Scientist: The target is a DUF1828 domain-containing protein from the Bacteroidota/Chlorobiota group.

Target sequence: MKSKASWVELYRNKKGVIYQCENTHKFIVEFGGTTTFFTFQQFKDFGRVIAQINLNVMLERIERAFDVEIIYLPQNDQIYQLEVCEVYYLKDLLAGAKAFLELNSLLHELAISAFETENCSIA

Starting nanobody, numbered sequentially along the chain: EVQLVESGGGLVQAGGSLRLSCVASGITSDLNNMAWYRQPPGNERDWVATIMYDVLFYADSVKGRFTVSRDNAKNTLYLQMNSLEPEDTATYYCWDIYRNIWGQGTLVTVSS

Colleague: All structures and outcomes here are computed predictions about the binding interface, not measurements.

Scientist: What does Y58A, in the binder's CDR2, do in the first round?

Colleague: Predicted affinity is about the same, so the starting sequence remains the working design. Binder Tyr58 hydrogen-bonds to target Gln75 through its backbone, and alanine keeps that bond, which probably makes the ring dispensable. Elsewhere, binder Phe57 gains contact with target Leu73, while binder Tyr98 loses its hydrogen bond to target Arg61.

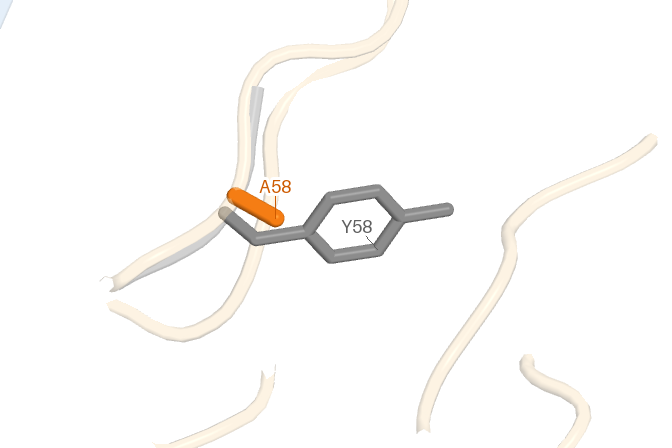
Y58A has no target residue near enough to draw; close-ups show the old side chain in gray, the new in orange and target residues in blue. In every panel, a dashed line is a polar contact in that particular model; the description keeps to bonds found in a majority of the models.

Scientist: What about N33E, in CDR1?

Colleague: It is predicted to bind far worse. Binder Asn33 hydrogen-bonds to target Glu69 and the backbone of target Ile70, whereas the glutamate variant cannot be placed reliably. A negative charge beside Glu69 is a plausible cause.

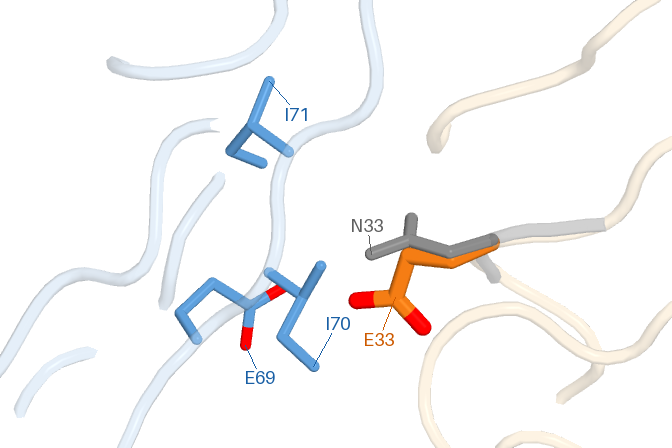
N33E is overlaid on the earlier pose, beside target Glu69, Ile70 and Ile71.

Scientist: How does Y53N/I97F fare, changing CDR2 and CDR3 together?

Colleague: The pair underperforms badly in silico. Binder Tyr53 lies against target Val49, Gln52 and Ile53 and hydrogen-bonds to Glu69, while the smaller asparagine only grazes Val49 and Gln52. Binder Phe97 keeps isoleucine's contact with target Tyr72 and adds Ile70. Despite some gains elsewhere, binder Asn33 loses its bond to Glu69, and binder Asp54 its salt bridge to target Arg48. I suspect the missing tyrosine ring, but this round does not separate the swaps.

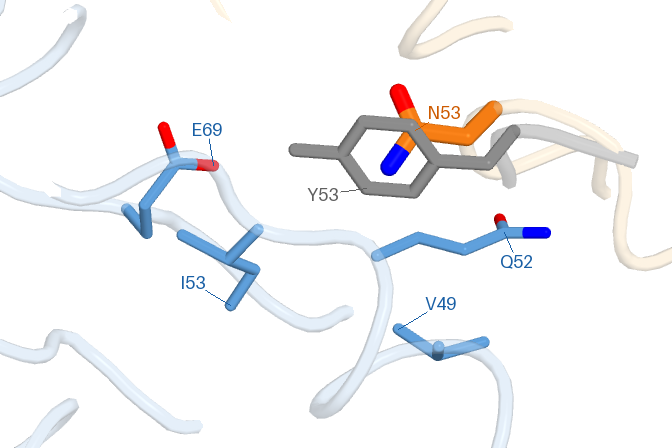
Y53N is shown with target Val49, Gln52, Ile53 and Glu69.

Scientist: And Y98R, in CDR3?

Colleague: Predicted affinity is higher, and this becomes the working design. Binder Tyr98 rested against target Arg61 and hydrogen-bonded to it. Arginine instead lies against target Ala65 and Phe66 and forms a salt bridge with Glu69. Binder Arg99 also pairs with target Glu63, and binder Ile97 reaches target Ile70. A long, positive side chain seems to suit this acidic stretch.

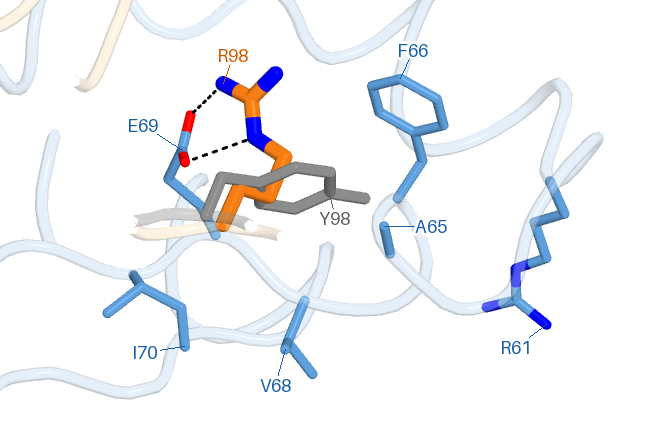
Y98R appears among target Arg61, Ala65, Phe66 and Glu69.

Scientist: With Arg98 in place, what does Y53D do?

Colleague: By the model, that variant is far less likely to bind, and no dependable pose emerges. Aspartate lacks the ring that covered target Val49, Gln52 and Ile53, and it puts an acid where tyrosine hydrogen-bonded to target Glu69. Lost packing and charge repulsion could both contribute.

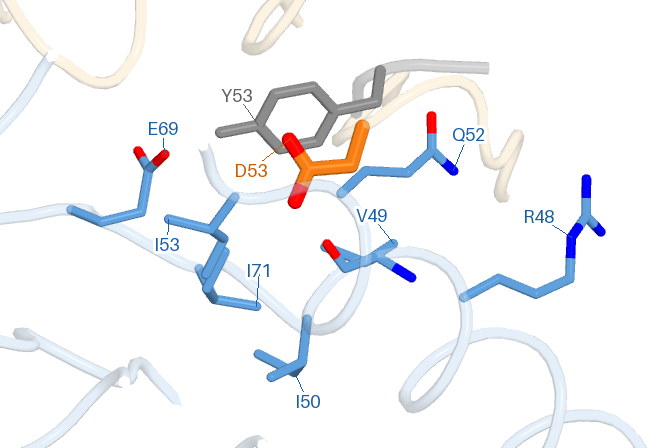
Y53D is laid onto the earlier pose, near target Val49, Gln52, Ile53 and Glu69.

Scientist: What happens with Y58A/I97T?

Colleague: It outperforms the working design in silico, so both swaps are carried forward with Arg98. Binder Ala58 retains the backbone bond to target Gln75. Binder Ile97 sat against target Ile70 and Tyr72, which the smaller, more polar threonine only brushes. Hydrogen bonds from binder Tyr37 to target Tyr72 and from binder Tyr53 to target Glu69 also disappear, so the contacts do not explain the gain. Y58A alone was neutral earlier, which hints at Thr97, but that was before Arg98 arrived.

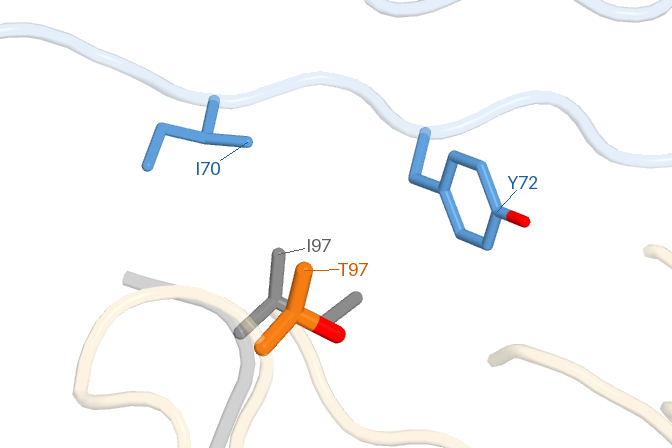
I97T is shown beside target Ile70 and Tyr72.

Scientist: Back in CDR1, how does N33F compare?

Colleague: It is predicted to bind about equally well, and Asn33 stays. In this working design, the asparagine hydrogen-bonds just to the backbone of target Ile70. Phenylalanine trades that for packing against Ile71 on the same strand, and the nonpolar contact may offset the lost bond.

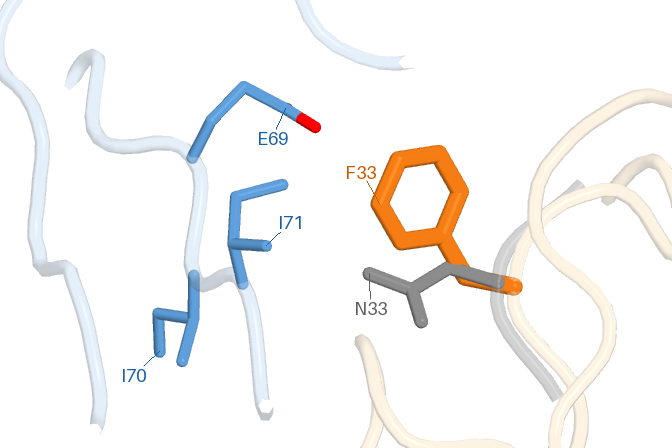
N33F faces target Glu69, Ile70 and Ile71.

Scientist: What about M52Q, in CDR2?

Colleague: Predicted affinity is much lower. Like methionine, the glutamine touches target Val49 and Ile71, and it adds a hydrogen bond to the backbone of target Tyr72. Binder Tyr37 and Tyr53 regain their hydrogen bonds, although binder Asn33 loses its bond to target Ile70. My inference is that a polar amide between two hydrophobic side chains costs more to strip of water than the new bonds repay.

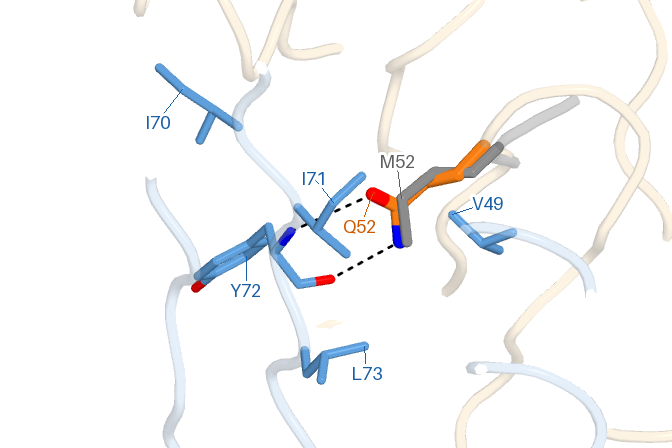
M52Q is drawn with target Val49, Ile71 and Tyr72.

Scientist: And V55I, in the same loop?

Colleague: It is predicted to bind worse. Either side chain sits against Asp45, Arg48 and Val49 on the target helix. With isoleucine, however, binder Asp54 loses its salt bridge to Arg48 and binder Phe57 loses target Leu73, though binder Arg99 gains target Phe66. The extra bulk may nudge its neighbours out of position.

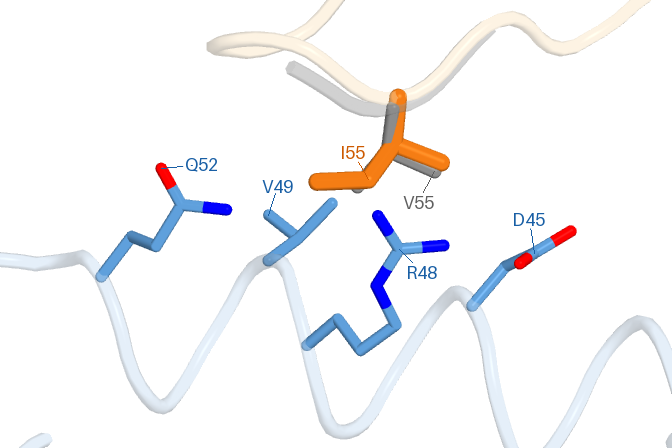
V55I lies by target Asp45, Arg48, Val49 and Gln52.

Scientist: What does N100D do in CDR3?

Colleague: Predicted affinity is essentially unchanged, and the swap is not kept. Neither asparagine nor aspartate makes lasting contact with the target from here, which probably explains why the added charge is tolerated.

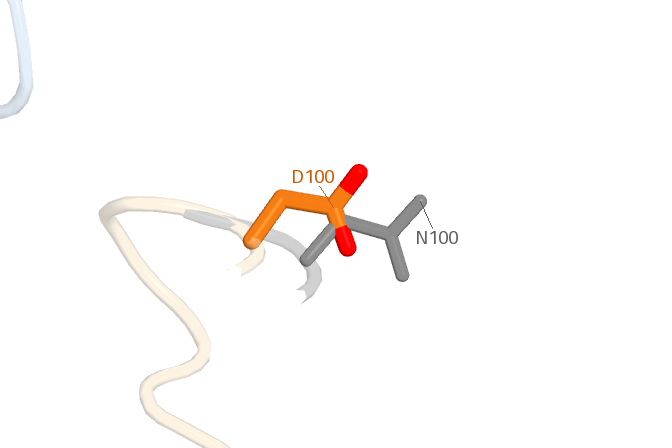
N100D is shown with no target residue close enough to draw.

Scientist: How does the round with Y53F/D54Q go?

Colleague: That design underperforms by a wide margin in silico. Binder Phe53 preserves tyrosine's packing against target Val49, Gln52 and Ile53. Binder Asp54 had a salt bridge to target Arg48 and a hydrogen bond to target Gln52. Its neutral replacement touches Gln52 and makes a backbone hydrogen bond to it, but the bridge is gone. That loss is a likely cause, although neither swap is tested alone.

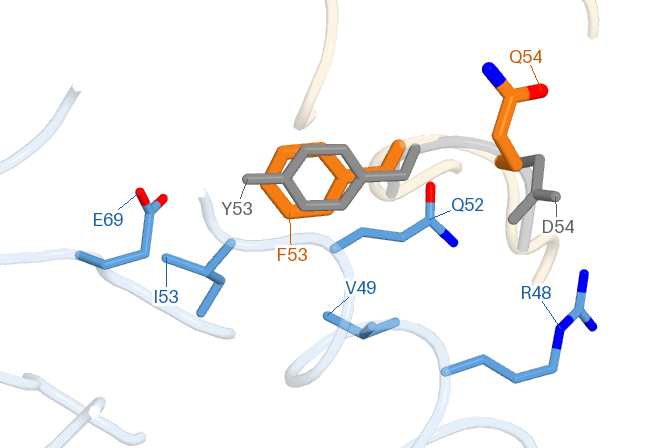
Y53F/D54Q appears with target Arg48, Val49, Gln52, Ile53 and Glu69.

Scientist: What about N33D?

Colleague: The model makes it far less likely to bind and gives it no trustworthy placement. Aspartate is nearly asparagine's shape, but it cannot donate a hydrogen bond to the backbone of target Ile70, and it brings negative charge near target Glu69. Since phenylalanine gives up that bond harmlessly and glutamate also fares badly, charge is the likelier explanation.

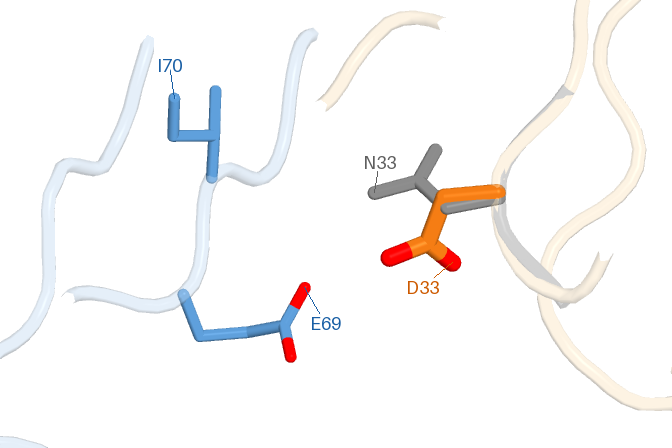
N33D is superimposed on the earlier pose, beside target Glu69 and Ile70.

Scientist: And R98D?

Colleague: Predicted affinity is far lower, again without a reliable pose. In the working design, binder Arg98 forms a salt bridge with target Glu69 while sitting close to the like charge of target Arg61. Aspartate might seem a partner for Arg61, but it forfeits the bridge and probably repels Glu69.

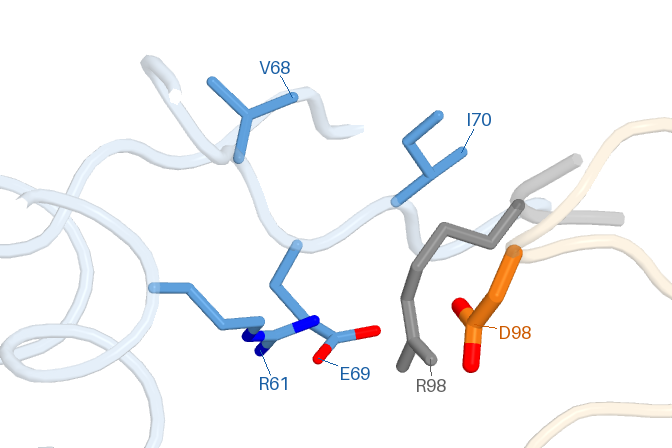
R98D is overlaid on the earlier pose, with target Arg61, Val68, Glu69 and Ile70.

Scientist: How does N33W do?

Colleague: It performs about level with the working design in silico, so Asn33 remains. Tryptophan gives up the bond to the backbone of target Ile70 and spreads over target Ile53, Glu69 and Ile71, while binder Thr97 settles against target Tyr72. The site apparently has room for a large ring, with no net benefit.

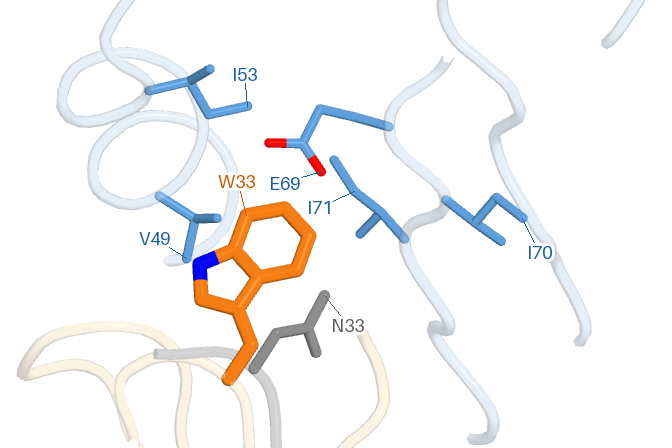
N33W is shown among target Ile53, Glu69, Ile70 and Ile71.

Scientist: What comes of F57V, in CDR2?

Colleague: It is less likely to bind, by the model. Binder Phe57 spans target Asp45, Val49 and Leu73, whereas valine only skims target Asp45 and Gln75. Binder Met52 also loses target Ile71, and binder Asn33 its bond to target Ile70, even as binder Tyr37 and Tyr53 recover their hydrogen bonds. Valine seems too short to reach across from helix to strand.

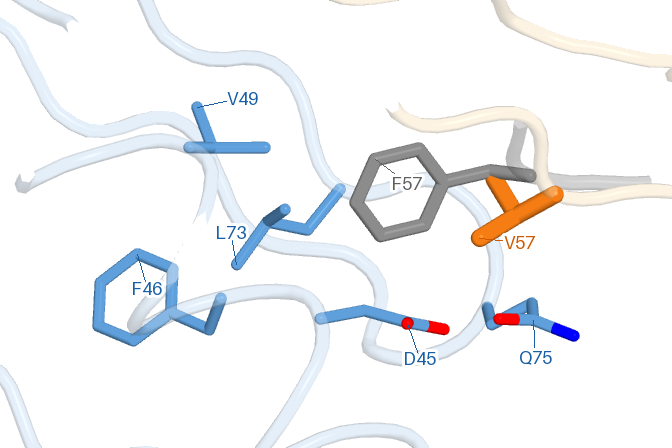
F57V is drawn beside target Asp45, Val49, Leu73 and Gln75.

Scientist: And M52L?

Colleague: It is predicted to bind better and becomes the working design. Leucine keeps methionine's contacts with target Val49 and Ile71, and binder Tyr53 regains its hydrogen bond to target Glu69. That bond also returned with glutamine here, so it is unlikely to be the whole story. Leucine is nonpolar and less flexible than methionine, which may suit this hydrophobic patch.

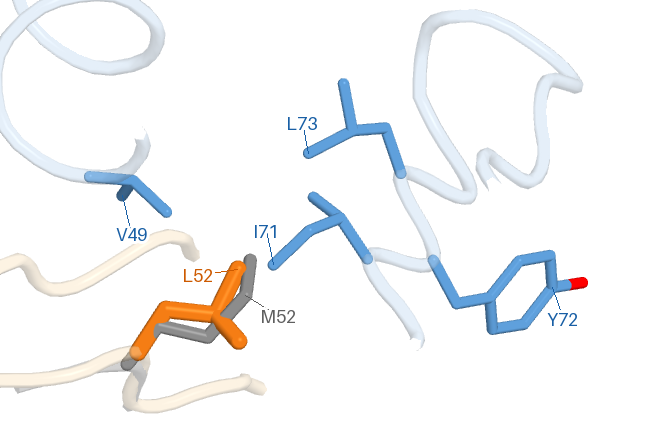
M52L sits by target Val49, Ile71, Tyr72 and Leu73.

Scientist: Which design comes out best overall?

Colleague: The one carrying M52L/Y58A/I97T/Y98R. Its predicted affinity is far higher than the starting nanobody's, and its interface is modelled with confidence.

Final sequence: EVQLVESGGGLVQAGGSLRLSCVASGITSDLNNMAWYRQPPGNERDWVATILYDVLFAADSVKGRFTVSRDNAKNTLYLQMNSLEPEDTATYYCWDTRRNIWGQGTLVTVSS

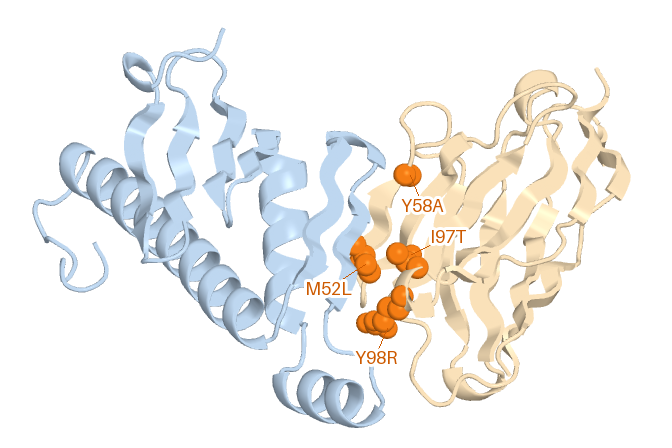
The whole final complex shows the target in pale blue and the binder in pale orange, with the M52L/Y58A/I97T/Y98R side chains as orange spheres.

Scientist: So what does this target want from a binder?

Colleague: The predictions favor a largely hydrophobic CDR2 gathered around target Val49 and Ile71. That means leucine at binder position 52, aromatic rings at 53 and 57, and valine rather than isoleucine at 55. Around this core they favor complementary charges, with binder Asp54 facing target Arg48 and binder Arg98 facing target Glu69. Binder Trp47 rests on target Pro74 and Gln75, and binder Trp95 on target Tyr72, though neither tryptophan is varied.

Binder position 33 accepts asparagine, phenylalanine or tryptophan, while 58 and 97 manage with small side chains. The predictions argue against acids at binder positions 33, 53 and 98, all near target Glu69, and against a polar amide at 52, even when it adds hydrogen bonds.